The starting design was an 88-residue minibinder, modelled with its third and fourth helices lying against the target, a HicB family antitoxin from a type II toxin-antitoxin system of Flavobacteriales. No experiment stands behind the structures or binding outcomes described here; all are predictions.

Target sequence: MKKIKVTVRKENGVFWGNTENIEGIVVAEGKNLEELKKNMQEAFAFHLEECEKDKDWDFVNRYKKGVDFVYEIALDGISQQLPELNMSELARRISISPVMMRKYASGKSKASEKRLLEIQNGIRTIGNELSQITLL

Starting binder: MSIPERVAQIVRENVAKGPEKVGEKLEEFGMENVTDIEELSEAYSVALVVAREELEAAGGSEGELHAFRMALHKGFFKAYKKIKAAQQ

Co-folded model of the target and the binder:
Amino acid sequence: MKKIKVTVRKENGVFWGNTENIEGIVVAEGKNLEELKKNMQEAFAFHLEECEKDKDWDFVNRYKKGVDFVYEIALDGISQQLPELNMSELARRISISPVMMRKYASGKSKASEKRLLEIQNGIRTIGNELSQITLL
Amino acid sequence: MSIPERVAQIVRENVAKGPEKVGEKLEEFGMENVTDIEELSEAYSVALVVAREELEAAGGSEGELHAFRMALHKGFFKAYKKIKAAQQ
């Protein structure tokens, strides 16, 4: 199966994805990552139909055996929404390179789904700790 | 106006006229004004964001949103093909 990279962003509670490194641009959205994945599969299927109508057999034959979508999450919106969050310290806490975390946060690199889960779990742990702070 | 701002305006002005009209207007815009694939990808994403916002505010169904996704894709794919042809 051929792999298609999908860059994912979250903005205003909506997940957005666009394909990378294919002929054409396929965009989808969803309320969560599961819905985004479903909508991306449907959007790509529609794209293939349009390519068939155009008789672009090189593209159609390349992807007719199936596609493995690889979702990579852009984290740059977190720094804009929560500037008080130190991304380097978050990285150290969850054992991710601070350099790589800064690249994720700036959008220069995209996190895999596995890496995103690691980051999300770290953020949730910090959130739980913050919620338990007592100053009197 | 920037390309994202012009795209948003086109969607807002035409969303009530239906997905085919929006797709036609964005195809025209992309064909005439966009020469870079990354700009086109951004424009496409903006169009979907704005279309979803407008449809949700109007109580639109998932079926209506699906129709807009299809119409937007057709329009932007034609602009994409023009840009790629110009690079040859």

Helix 3 ran along the target's strands and an adjoining loop. Its Leu40, Ser41, Tyr44, Leu48 and Val49 covered a hydrophobic patch formed by target Trp16, Ile25 and Val27, while binder Arg52 and Arg69 formed salt bridges with target Glu29. On helix 4, Met70, His73, Lys74 and Phe77 faced the target helix bearing Phe46, His47, Glu50 and Cys51. Further along, binder Tyr80 lay against the loop around target Gly24, and binder Lys81 paired with target Asp54.

Step 1 made the binder change Phe77Tyr, at a ring that rested against target His47, Glu50 and Cys51. The predicted effect was neutral, and the starting design remained the current lead. Tyrosine kept much the same seat and added a hydrogen bond to target Asp54, which may only have repaid the cost of taking those polar groups out of water.

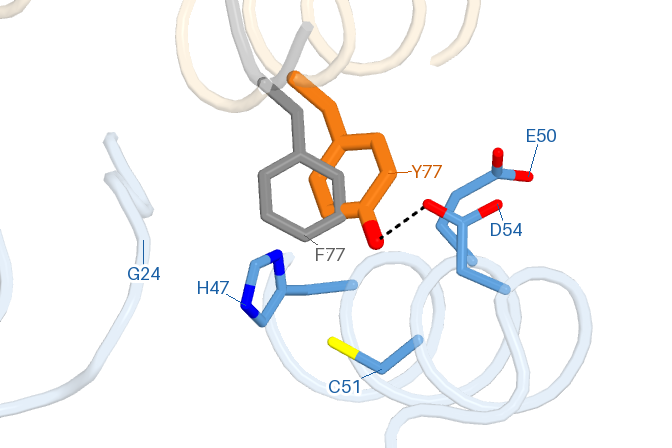
Phe77Tyr beside target His47, Glu50, Cys51 and Asp54, with the old side chain gray, the new one orange and target residues blue. Here and below, any dashes link polar atoms that lie close in one sampled model; some don't hold up in repeat predictions, and the text doesn't count them.

Step 2 combined Leu48Phe, Arg52Lys and Leu65Ala. Leu48 had covered target Trp16 and Val27, Arg52 had paired with target Glu29, and Leu65 had grazed that same glutamate. The predicted effect was strongly negative, and the changes were dropped. The binder could not be placed reliably, so there were no new contacts to interpret. Crowding by the larger ring at position 48 was one possible cause.

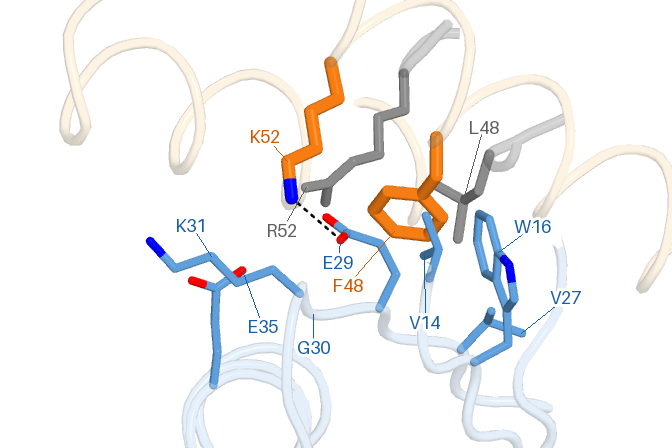
Arg52Lys and Leu48Phe with target Trp16, Val27, Glu29 and Glu35.

In step 3, Arg52Leu replaced a salt-bridge partner of target Glu29, and Phe77Tyr again altered the ring beside target His47, Glu50 and Cys51. Together they had no appreciable predicted effect, and neither was kept. Leu52 still touched target Glu29, and Tyr77 hydrogen-bonded to target Asp54. Since the tyrosine had been neutral alone, the charge at position 52 appeared dispensable here.

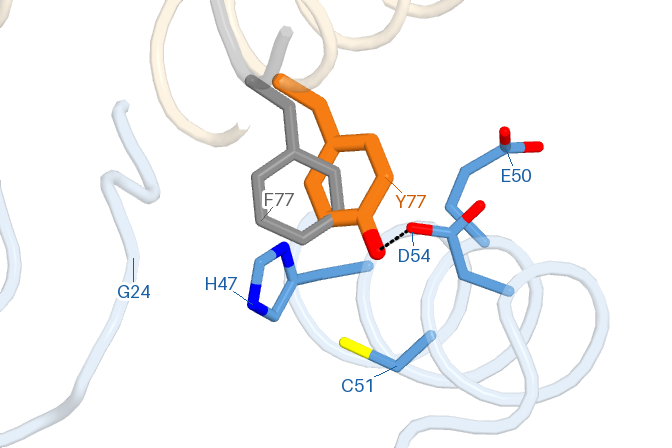
Phe77Tyr among target Gly24, His47, Glu50, Cys51 and Asp54.

Step 4 was Ser45Leu, on helix 3, where the serine had only brushed target Trp16 and Val27. The predicted effect was positive, and this variant became the current lead. Leucine settled against target Val27, probably burying hydrophobic strand surface that the small, polar serine had left uncovered.

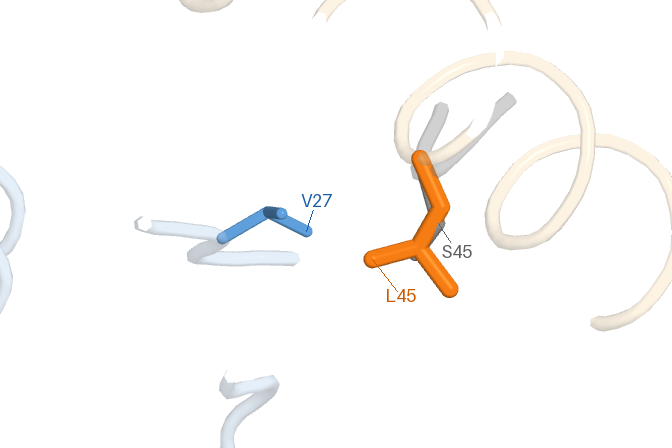
Ser45Leu next to target Val27.

Step 5 brought Leu48Val, Glu56Ser and Phe77Ile. In the current lead, Leu48 spanned target Trp16, Val27, Ala28 and Glu29, Glu56 just reached target Lys31, and Phe77 met target Gly24, His47, Glu50 and Cys51. A large negative effect was predicted, so the lead stood. Val48 retained only target Trp16, Ser56 made no lasting contact, and Ile77 merely skimmed target Gly24 and His47. Binder Leu45 also came away from target Val27. The smaller, beta-branched residues at 48 and 77 probably loosened both helices' fit, though their shares could not be separated.

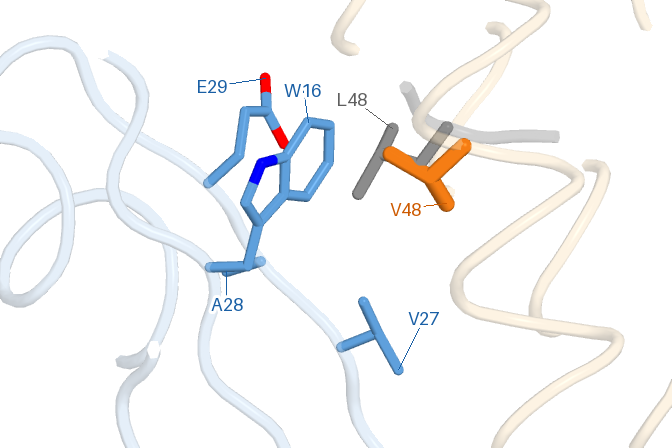
Leu48Val with target Trp16, Val27, Ala28 and Glu29.

Step 6 joined Tyr44Ile, Leu48Ala and Phe77Leu. Tyr44 had lain over target Ile25 and Val27, Leu48 across the strands, and Phe77 between the target's loop and helix. Here too the predicted effect was strongly negative, and nothing was carried forward. Ile44 kept the tyrosine's partners, but Ala48 reached only target Trp16 and Leu77 only target His47, which lost its hydrogen bond to binder His73. Lost bulk at 48, 77 or both was again the likely explanation.

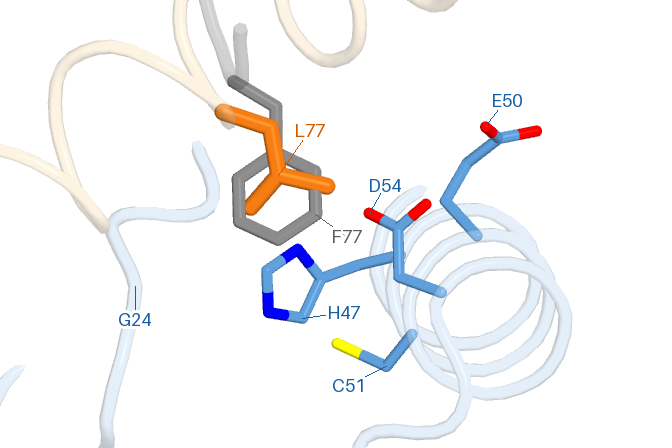
Phe77Leu with target Gly24, His47, Glu50 and Cys51.

Step 7 introduced Leu40Ser, Arg69Ile and His73Tyr. Leu40 had touched target Ile25, Arg69 had engaged target Glu29 and Asn39, and His73 had sat against target Phe46 and His47. The set was discarded, its predicted effect being negative by a wide margin. Tyr73 preserved the histidine's contacts, hydrogen bond included, whereas Ser40 lost touch with the target and Ile69 only grazed target Glu29. That suggested the cost lay in the missing hydrophobic contact at 40 or the missing charge at 69.

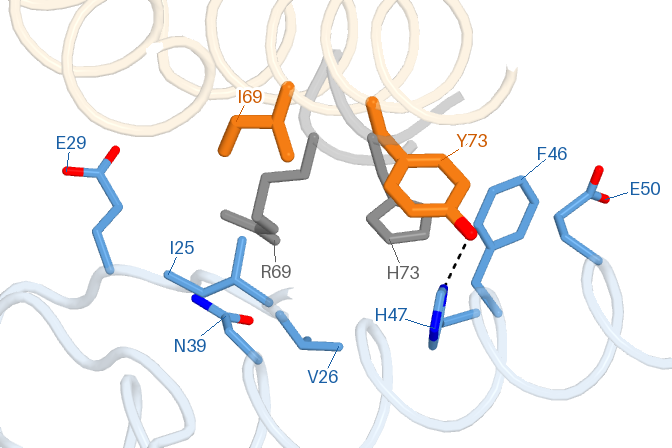
His73Tyr and Arg69Ile near target Glu29, Asn39, Phe46 and His47.

Step 8 paired Val49Arg, at a contact with target Trp16, with His73Arg, where the histidine had touched target Phe46 and hydrogen-bonded to target His47. The predicted effect came out positive, and both changes joined Leu45 in the current lead. Arg49 stayed on target Trp16, while Arg73 stretched along target Glu42, Ala43 and Phe46, and binder Tyr80 gained contact with target His47. A long, positively charged side chain plausibly suited this acidic helix, but neither change was tested alone.

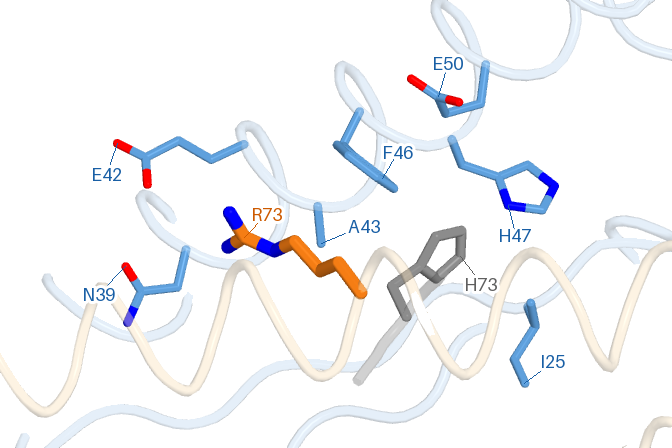
His73Arg alongside target Glu42, Ala43, Phe46 and His47.

In step 9, Arg69Ala replaced a helix 4 residue that had bridged to target Glu29 and leaned on target Asn39. Its predicted effect was negative, so the arginine stayed. Alanine made no lasting contact with the target, and a new salt bridge between binder Arg49 and target Glu11 evidently did not compensate. Position 69 seemed to need reach, positive charge or both, in keeping with step 7.

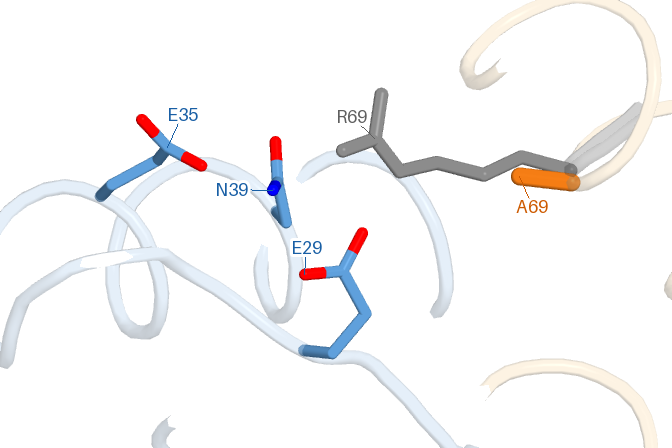
Arg69Ala with target Glu29, Glu35 and Asn39.

Step 10 combined Met70Lys with Arg73His. Both old residues had touched target Phe46, and the arginine also target Glu42 and Ala43. The predicted effect was negligible, leaving the current lead in place. Lys70 stayed against target Phe46 and added a salt bridge to target Glu49, while His73 recovered its hydrogen bond to target His47. Either the lysine offset the loss of the arginine, or histidine and arginine served about equally at 73.

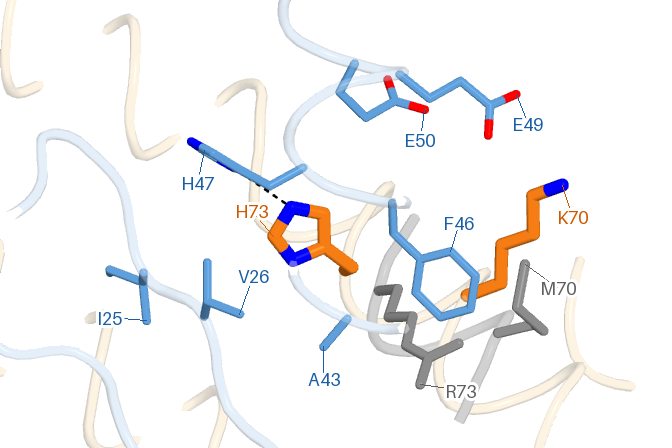
Arg73His and Met70Lys beside target Phe46, His47 and Glu49.

Step 11 made Leu45Ser, Arg52Phe and Glu62Trp. Leu45 had contacted target Asn18 and Val27, Arg52 had touched target Val14 and bridged to target Glu29 and Glu35, and Glu62 had sat near the like charge of target Glu35. The prediction showed a large negative effect, and the changes were set aside. No dependable bound arrangement emerged. Undoing the gain from step 4 probably contributed, while the roles of the two aromatic residues remained unclear.

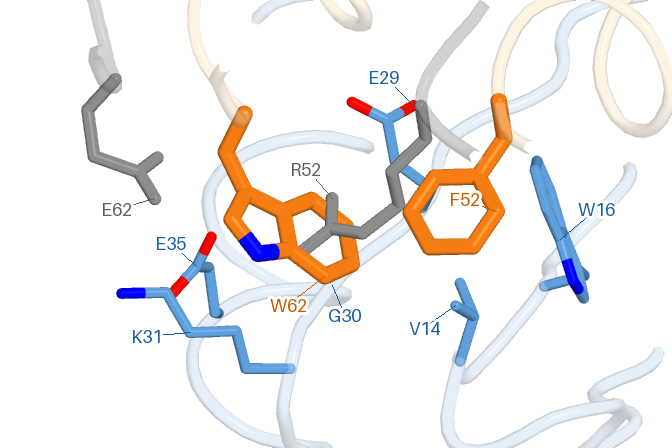
Arg52Phe and Glu62Trp with target Val14, Trp16, Glu29 and Glu35.

Step 12 was Tyr44Leu, at the ring covering target Ile25 and Val27. With a neutral predicted effect, it was not adopted. Leu44 held only target Val27. Elsewhere, binder His66 gained a hydrogen bond to target Glu42, and binder Arg69 lost its bridge to target Glu29. An aromatic ring thus appeared unnecessary at 44.

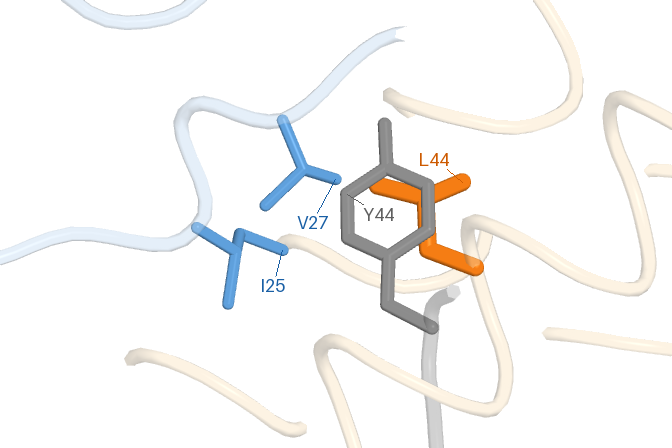
Tyr44Leu over target Ile25 and Val27.

Step 13 brought together Leu45Phe, Arg73His and Lys74Ile. Leu45 had rested on target Asn18 and Val27, Arg73 along target Glu42, Ala43 and Phe46, and Lys74 on target Phe46. The predicted effect was negative, and the current lead was retained. Phe45 lay against target Arg9, Glu11 and Trp16 instead, His73 and Ile74 both touched target Phe46, and binder Lys84 lost a salt bridge to target Asp56. As histidine had been tolerated in step 10, the shifted contact at 45 or the lost charge at 74 seemed the likelier cause.

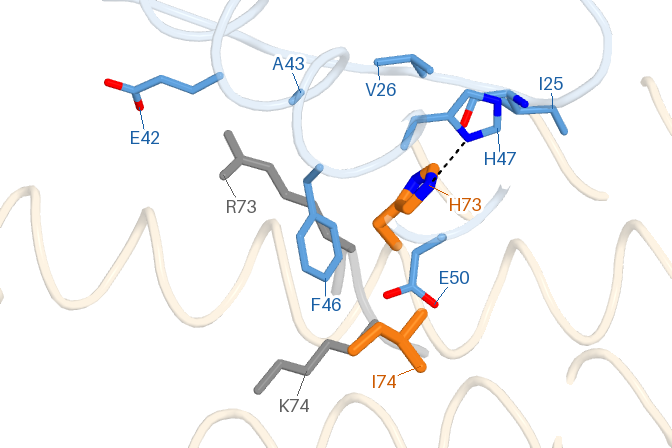
Arg73His and Lys74Ile near target Glu42, Phe46, His47 and Glu50.

Step 14, Glu42Asp, shortened a side chain on the binder's helix 3 that had no persistent contact with the target. The predicted effect was neutral, and the lead did not change. Aspartate likewise stayed clear of the target, so a swap that preserved the charge probably had little to alter.

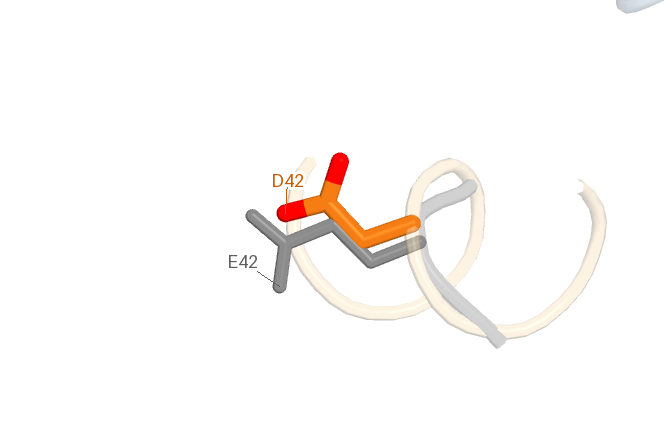
Glu42Asp on the binder, with no target residue close enough to be drawn.

In step 15, Phe76Leu replaced a helix 4 ring that touched target Ile25. Essentially no effect was predicted, and phenylalanine was kept. Leu76 reached both Ile25 and Val27 of the target, but binder Tyr44 lost those same partners, suggesting that cover of the patch had simply passed from one residue to another.

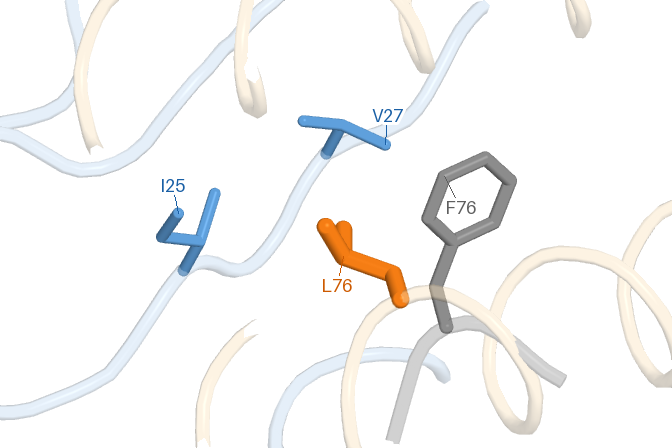
Phe76Leu beside target Ile25 and Val27.

Step 16 combined Glu42Asp, Tyr44Leu and Arg49Val. Binder Glu42 had lacked a regular partner, Tyr44 had covered target Ile25 and Val27, and Arg49 had lain on target Trp16. The predicted effect was positive, and all three were kept. Asp42 brushed target Asn18, Leu44 held both of the tyrosine's partners, and Val49 met target Trp16 and Glu29, while binder Leu48 regained target Val27. Because the first two changes had each been neutral alone, the gain probably came from the valine or from a better joint fit along helix 3.

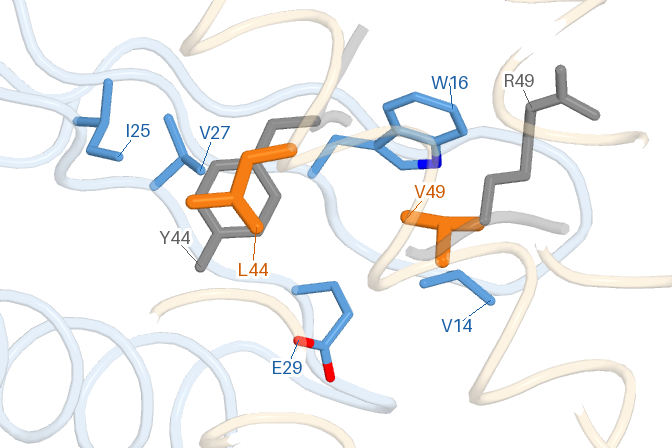
Tyr44Leu and Arg49Val with target Trp16, Ile25, Val27 and Glu29.

That variant was the best overall, with predicted binding far better than that of the starting design. It differed from the start by Glu42Asp, Tyr44Leu, Ser45Leu and His73Arg, and its interface was modelled with confidence.

Final binder: MSIPERVAQIVRENVAKGPEKVGEKLEEFGMENVTDIEELSDALLVALVVAREELEAAGGSEGELHAFRMALRKGFFKAYKKIKAAQQ

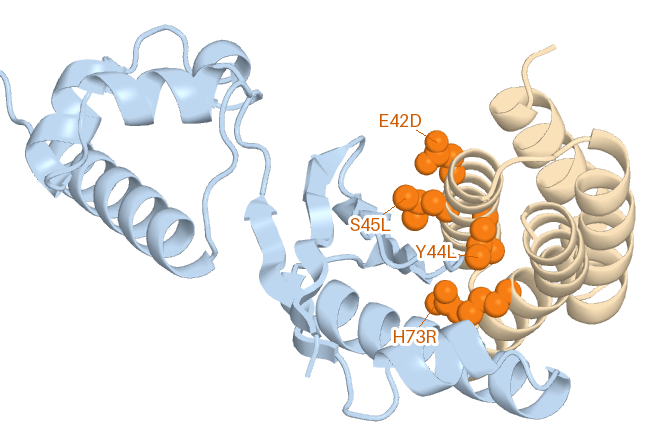
The whole final complex, with the target pale blue, the binder pale orange and the side chains that differ from the start as orange spheres.

Against this target, the predictions favored a continuous aliphatic face on helix 3, with leucines at 40, 44, 45 and 48 and valine at 49 covering target Trp16, Ile25 and Val27. Leucine at 45 had the most direct support, while 44 also accepted tyrosine. Arg52 bridged to target Glu29 and Glu35, although leucine had been tolerated in its place.

On helix 4, they favored long, positively charged side chains facing the target's acidic surface. Binder Arg69 and Arg73 both ended up paired with target Glu42, and binder Lys81 with target Asp54, though only Arg69 was tested alone. They also favored an aromatic ring at 77 against target His47 and Glu50, next to the untested binder Tyr80 on the target's loop. The clearest things to avoid were serine at 45 and alanine at 69. Replacing Leu48, putting an aliphatic residue at 77, serine at 40 or phenylalanine at 45 also accompanied poorer predicted binding, but only ever alongside other changes.